The target is the addiction module toxin RelE from Kitasatospora, or possibly one domain of it: MPVEGPDLYRGDHHPQVGADILALPTAQLQRIALIRISQLTRGEVRGAALEAMARHPDLSDLRKLYFDLSQNEFRVVGGRAPQWRIVYRLRDALPGPDARMLLQVVAVGARAASEVYQLAGTRLERQSIVRAPAPQQSPSRAAAAPRRSLAEAQRLAVERLRHAQSRRR

The starting design is an 83-residue minibinder: RERRRERRRDRRRERRRLIIRLLRSLFWEEMLKQVEELVDEQDKNKKKKDNDDDDGSYEELDEAMTEILQTYEAKYQKLAKLL

This is the structural model for those sequences.
């Protein structure tokens, strides 16, 4: 049952995302991607944070949502990981009376060979780390720069909406 | 002075960019609303048919979704040319 204010975020996308979805190999995958994006924008589902990895662009401020041709719920079945991703981020609200943050889809594509993550990095103009890969437990670099997680951004978006709704008219 | 004309030009450009971003968001949200409406219609049709043989209804849903996305993409490409 839908509740009042079903859209938690305003929708947005990188210019090439429509083409990403149309390039998916089947119409069923295109449908599933659209449904998942709609669910994300409404706040019905939440993606997982991306981690910084050596030899990859730094996408740790972004999140991913999995999807695949699983039958009736698009879940991972039998422990096999879904092969497709929606990569997205939250952006500040546009100027104007609508104070909702933007949920911006950055790329849609295959997990294989990090294709979708390299695509997202290229689109956001983020270069891969050039130096020899360090262990992920190297503390001096990643630990020094706290970033707002998507979960924190979602909590803030909900709080903004609740506050706006509770304001006296 | 020439600085006043330049500042007016800059403000006009920034306003145009904001309008285009607002339109992109609006068109995208409108498309996502159409997606939601199709899903809701599919759910109602499944509840209406108890003994349901609705495997064919996913094919019709797929065709409708692709059409919505293709229509959006054409509209967005026109908008993108203004950028």
């Amino acid at each position: 049952m839908p509740v009042e204010g079903p859209d938690l975020y305003r929708g947005d996308h990188h210019p090439q995302v429509g083409a990403d979805i149309l390039a998916l190999p089947t119409a069923q995958l295109q449908r599933i991607a659209l449904i998942r994006i709609s669910q994300l924008t409404r706040g019905e589902v939440r993606g997982a944070a991306l981690e910084a990895m050596a030899r990859h662009p730094d996408l740790s401020d972004l999140r991913k949502l999995y999807f695949d041709l699983s039958q009736n719920e698009f879940r991972v079945v039998g422990g096999r990981a879904p092969q497709w991703r929606i990569v997205y981020r939250l952006r500040d609200a546009l100027p104007g009376p609508d104070a909702r943050m933007l949920l911006q889809v950055v790329a849609v594509g295959a997990r294989a060979a990090s294709e979708v993550y390299q695509l997202a990095g290229t689109r956001l103009e983020r270069q891969s780390i050039v130096r020899a890969p360090a262990p992920q437990q190297s503390p001096s670099r990643a630990a020094a720069a706290p970033r707002r997680s998507l979960a924190e951004a979602q909590r803030l978006a909900v709080e903004r909406l609740r506050h706006a709704q509770s304001r006296r008219r | 002075r020439e600085r006043r004309r330049e500042r007016r030009r800059d403000r006009r450009r920034e306003r145009r960019r904001l309008i285009i971003r607002l339109l992109r968001s609006l068109f995208w949200e409108e498309m996502l609303k159409q997606v939601e409406e199709l899903v809701d219609e599919q759910d109602k049709n499944k509840k209406k048919k108890d003994n349901d043989d609705d495997d064919g209804s996913y094919e019709e849903l797929d065709e409708a979704m692709t059409e919505i996305l293709q229509t959006y993409e054409a509209k967005y490409q026109k908008l993108a040319k203004l950028l």

The site combines a helical face of the target with a neighbouring strand. The face offers hydrophobic I21, L22, L34, I35 and I37 alongside polar Q30, R31, S38 and R42. The strand runs from R10 to H13, and a loop supplies L94 and P95. The binder's first helix reaches the loop, the strand and the target residues from L34 to R42, while its second lies against target H13, L22 and R31. All structures and outcomes here are model predictions, and none has been measured. The starting design is the first lead.

## Mutant 1: position 29

The predicted annotation for E to N at position 29 is affinity-neutral. Binder E29, in the first helix, touches target R10 and G11, hydrogen-bonds to the G11 backbone and forms a salt bridge with target R100. The shorter, uncharged N29 keeps only the interactions with G11, which suggests that the salt bridge adds little. The lead is unchanged.

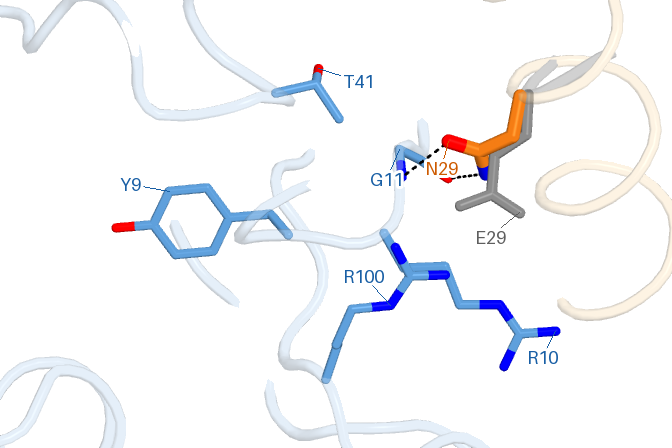
E to N at position 29 near target R10, G11 and R100, with the old side chain in gray, the new one in orange and target residues in blue. Each close-up shows one of several predicted models, with close polar atoms joined by dashes; the text follows the consensus of the predictions, so the two can differ.

## Mutant 2: positions 65 and 66

Swap in M to I at position 65 and T to V at position 66, and the design ends up a stronger predicted binder. Both sit in the second helix. M65 reaches target R31, L34 and I35, whereas I65 touches only R31. T66 hydrogen-bonds to target Q30, and the similarly shaped but nonpolar V66 rests against target A27 instead.

Elsewhere, binder L32 gains contact with target L34, and binder E29 loses its salt bridge. Compact hydrophobic side chains may seat the helix better, but neither substitution can be credited alone. Both are carried forward in the new lead.

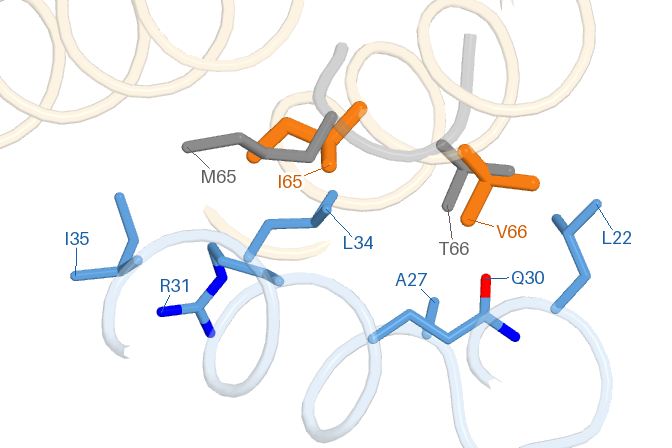
M to I at position 65 and T to V at position 66, with target A27, Q30, R31, L34 and I35.

## Mutant 3: positions 35 and 62

Combining V to F at position 35 with D to L at position 62 is predicted to be highly detrimental to binding, relative to the current lead. In the lead, V35 of the first helix meets target L34. D62 of the second lies against target A27, Q28 and R31, forming a salt bridge with R31.

The mutant cannot be placed reliably on the target, so its contacts are unknown. The aromatic ring may be too bulky, leucine cannot pair with arginine's charge, and either could be responsible. Neither is kept.

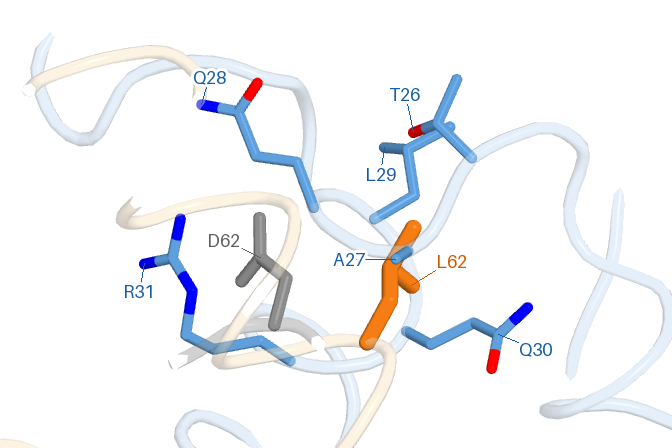
D to L at position 62, laid onto the earlier design's pose near target A27, Q28 and R31.

## Mutant 4: position 25

On a quick pass, S to P at position 25 seems neutral for predicted binding. S25, in the first helix, hydrogen-bonds to the backbone of target G11. Proline cannot donate that bond and touches target D12 instead. Binder E29 gains a salt bridge with target R10, while binder L18 loses touch with target P95. These shifts may balance out, although proline generally strains a helix. The lead keeps S25.

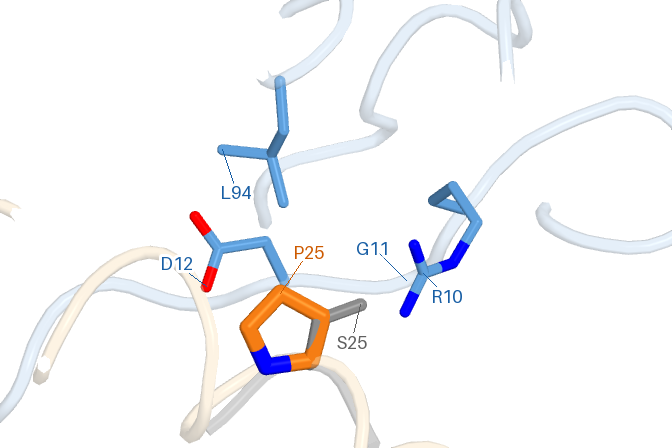
S to P at position 25, with target R10, G11, D12 and L94.

## Mutant 5: positions 66 and 73

For V to S at position 66 together with E to V at position 73, the computed annotation is affinity-neutral. S66 gives up the contact with target A27 and restores the hydrogen bond to target Q30. Further along the second helix, V73 touches target G18 and L22, just as E73 does. Unless the two effects cancel, position 66 accepts a small polar side chain and position 73 needs no charge. The lead stays as it is.

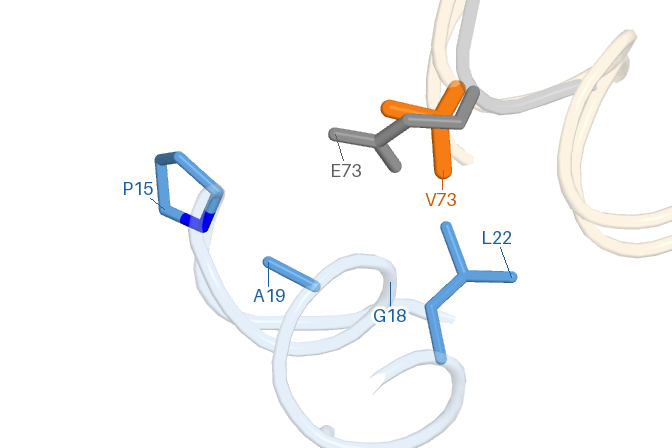
E to V at position 73, with target P15, G18, A19 and L22.

## Mutant 6: position 21

With R to K at position 21, the design is expected to bind much like the current lead. Both side chains lie against target L94 from the first helix. Each has a long aliphatic stem and a positive tip, which probably makes them interchangeable here. R21 stays.

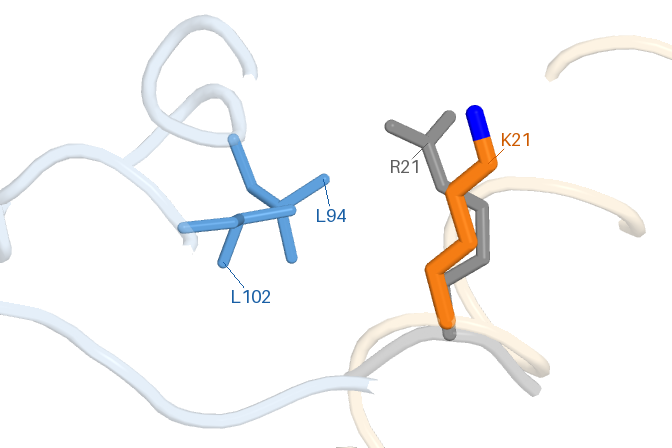
R to K at position 21, with target L94 and L102.

## Mutant 7: positions 31 and 32

Relative to the current lead, M to E at position 31 plus L to M at position 32 is predicted to be very damaging to binding. In the lead's first helix, M31 touches target L34, and L32 touches target L34 and I37. No dependable binding geometry emerges for the mutant. Putting a charge against this hydrophobic patch is a plausible cause, but the loss of leucine's branched shape may also matter. Both substitutions are dropped.

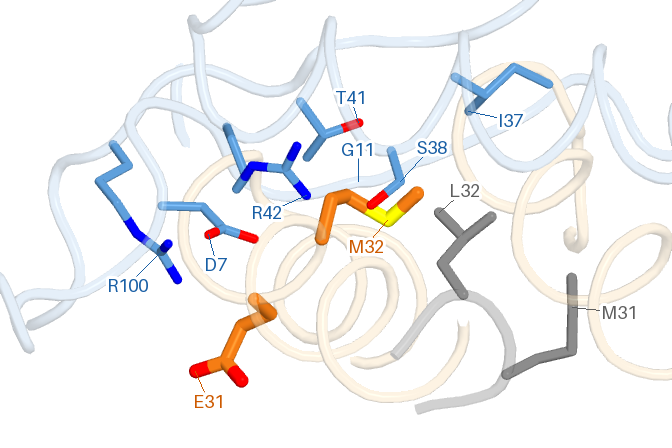
M to E at position 31 and L to M at position 32, laid onto the earlier design's pose near target I37, S38 and T41.

## Mutant 8: position 72

At first look, Y to S at position 72 seems to hurt predicted binding. Y72, in the second helix, both leans against target H13 and hydrogen-bonds to it. S72 makes no lasting contact with the target, and binder V66 loses its contact with target A27. Serine retains a hydroxyl but apparently lacks the reach and ring surface to engage the histidine. The lead keeps Y72.

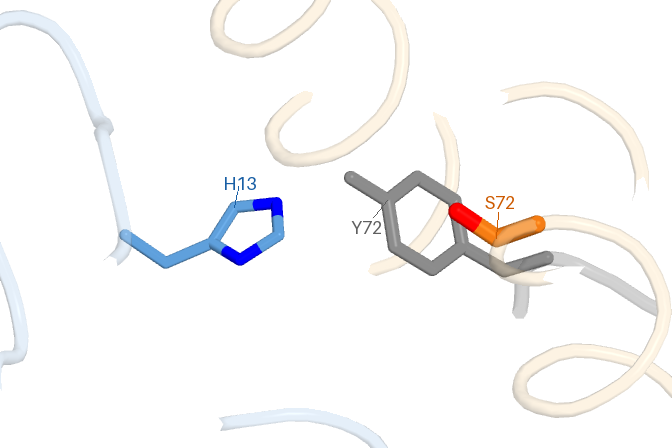
Y to S at position 72, with target H13.

## Mutant 9: position 25

The modelled annotation for S to Y at position 25 is affinity-neutral. Tyrosine trades the hydrogen bond to target G11 for contact with target D12 and L94, and binder E29 gains a salt bridge with target R10. Binder L18 and R21 lose their contacts with target P95 and L94 respectively, and binder R24 loses its salt bridge with D12. As with proline, the serine's hydrogen bond appears replaceable. The lead is unchanged.

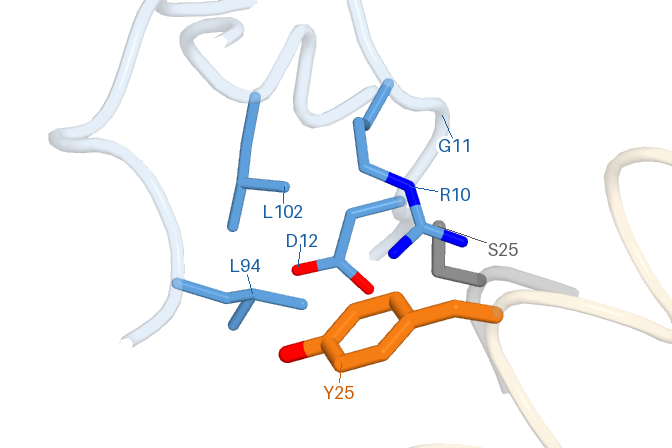
S to Y at position 25, with target R10, G11, D12 and L94.

## Mutant 10: position 65

Swap in I to K at position 65 and the design becomes a far weaker predicted binder. I65 lies against target R31, but the mutant adopts a different pose, in which K65 touches target L22. Methionine and isoleucine, both nonpolar, support the original arrangement. Lysine would bring a positive charge close to R31 and the hydrophobic residues beside it, which may explain the shift. I65 stays.

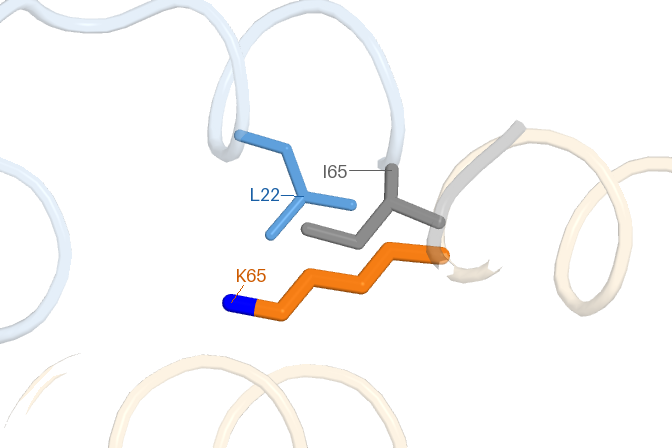
I to K at position 65 near target L22, with the old binder laid onto the new pose.

## Mutant 11: positions 32 and 36

Pairing L to W at position 32 with E to Y at position 36 is likely, by prediction, to be severely detrimental to binding. In the lead, L32 fits against target L34 and I37. One helical turn on, E36 hydrogen-bonds to target S38 and forms a salt bridge with target R42. The mutant has no trustworthy placement. Two large rings may overcrowd this stretch, though their effects cannot be separated. Neither is kept.

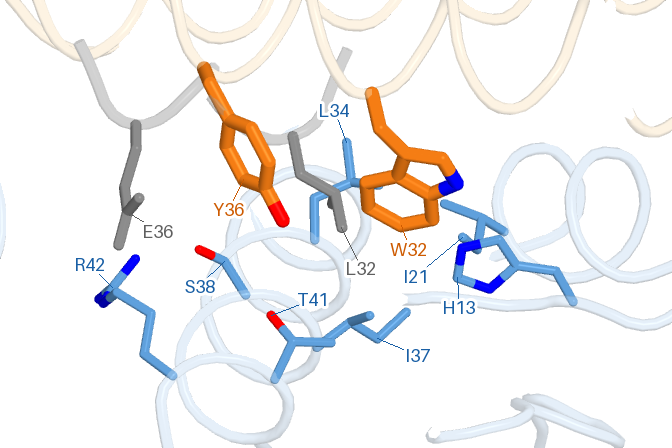
L to W at position 32 and E to Y at position 36, with target L34, I37, S38 and R42.

## Mutant 12: positions 35 and 62

A quick pass on V to I at position 35 with D to S at position 62 shows a large drop in predicted binding. Again the complex cannot be modelled with confidence. The change facing target L34 is now modest, but serine, like leucine earlier, removes the charge that pairs with target R31. That shared loss points toward D62, although position 35 may simply have no room beyond valine. The lead retains both residues.

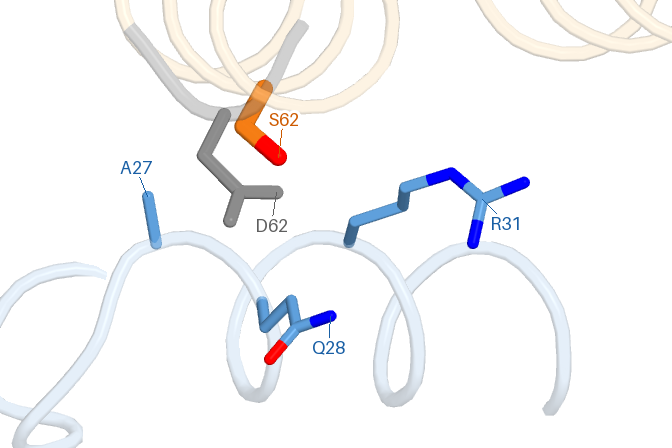
D to S at position 62, with target A27, Q28 and R31.

## Mutant 13: position 24

The predicted annotation for R to I at position 24 is affinity-enhancing. R24, in the first helix, forms a salt bridge with target D12, touches target H13 and hydrogen-bonds to its backbone. I24 only grazes H13, while binder V35 gains contact with target I35. The contacts do not readily explain the gain, though a shorter side chain might let the helix settle differently. I24 is carried forward in the new lead.

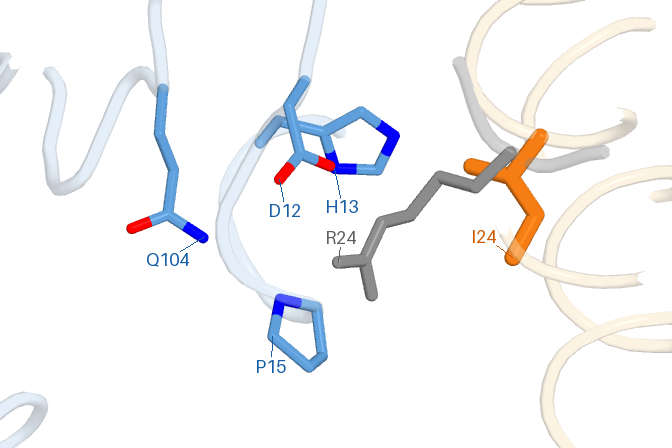
R to I at position 24, with target D12, H13 and P15.

## Mutant 14: positions 22 and 36

Introduce L to E at position 22 and E to H at position 36, and predicted binding stays about level with the current lead. Binder E22 keeps the leucine's contact with target L94 and adds a salt bridge with target R10, which also gains polar interactions with binder S25 and E29. H36 preserves the contacts with target I35 and S38, including the hydrogen bond, but touches target R42 without a salt bridge. Neither substitution is adopted.

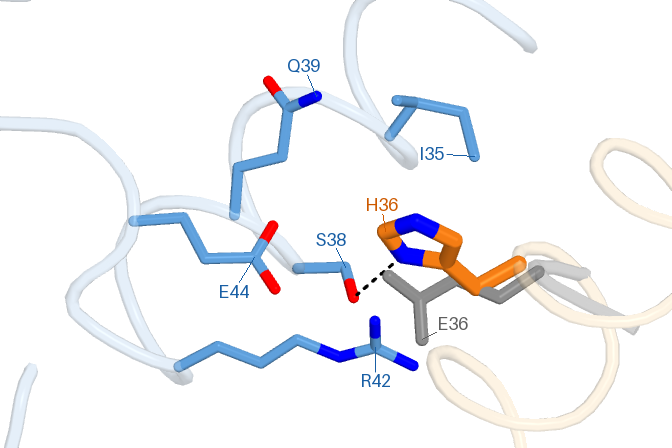
E to H at position 36, with target I35, S38 and R42.

## Mutant 15: position 36

On its own, E to H at position 36 is expected to be neutral for binding, relative to the current lead. H36 again hydrogen-bonds to target S38 and rests against target I35 and R42. The salt bridge therefore looks dispensable, and by comparison the previous mutant's glutamate at position 22 seems to add little. The lead keeps E36.

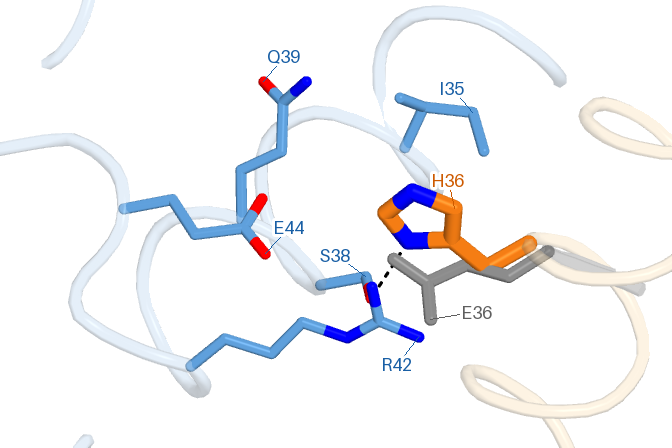
E to H at position 36 as a single substitution, with target I35, S38 and R42.

## What the target wants

The best design is mutant 13, which carries R to I at position 24, M to I at position 65 and T to V at position 66: RERRRERRRDRRRERRRLIIRLLISLFWEEMLKQVEELVDEQDKNKKKKDNDDDDGSYEELDEAIVEILQTYEAKYQKLAKLL

Its interface is confidently modelled, and it is predicted to bind better than the starting design.

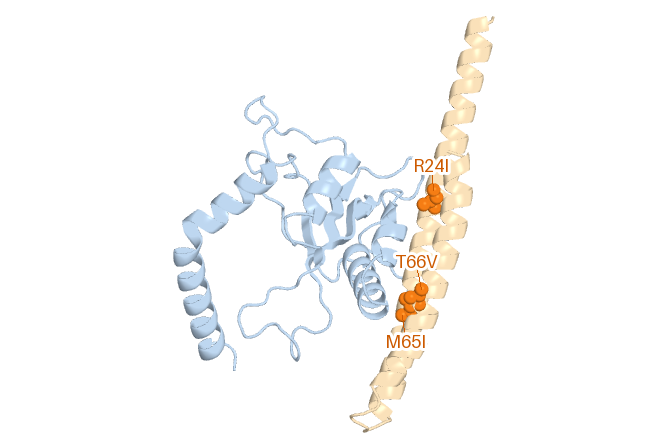
The final complex, with the target in pale blue, the binder in pale orange and the side chains that differ from the start as orange spheres.

The predictions favor a hydrophobic centre, with binder M31, L32, V35 and L69 gathered around target L34. Beside it, target R31 is best met by acidic D62 and nonpolar I65. Target H13 favors the ring and hydroxyl of binder Y72, with W28 and Y76 also in contact, though those two are untested. At position 24, isoleucine is preferred to arginine.

Binder positions 21, 22, 25, 29, 36, 66 and 73 tolerate at least some change, and extra salt bridges to target R10 bring no clear benefit. The predictions argue against lysine at position 65 and serine at position 72. On the less direct evidence of paired substitutions, they also discourage a charge at position 31, added bulk at positions 32 and 35, and removal of the acid at position 62.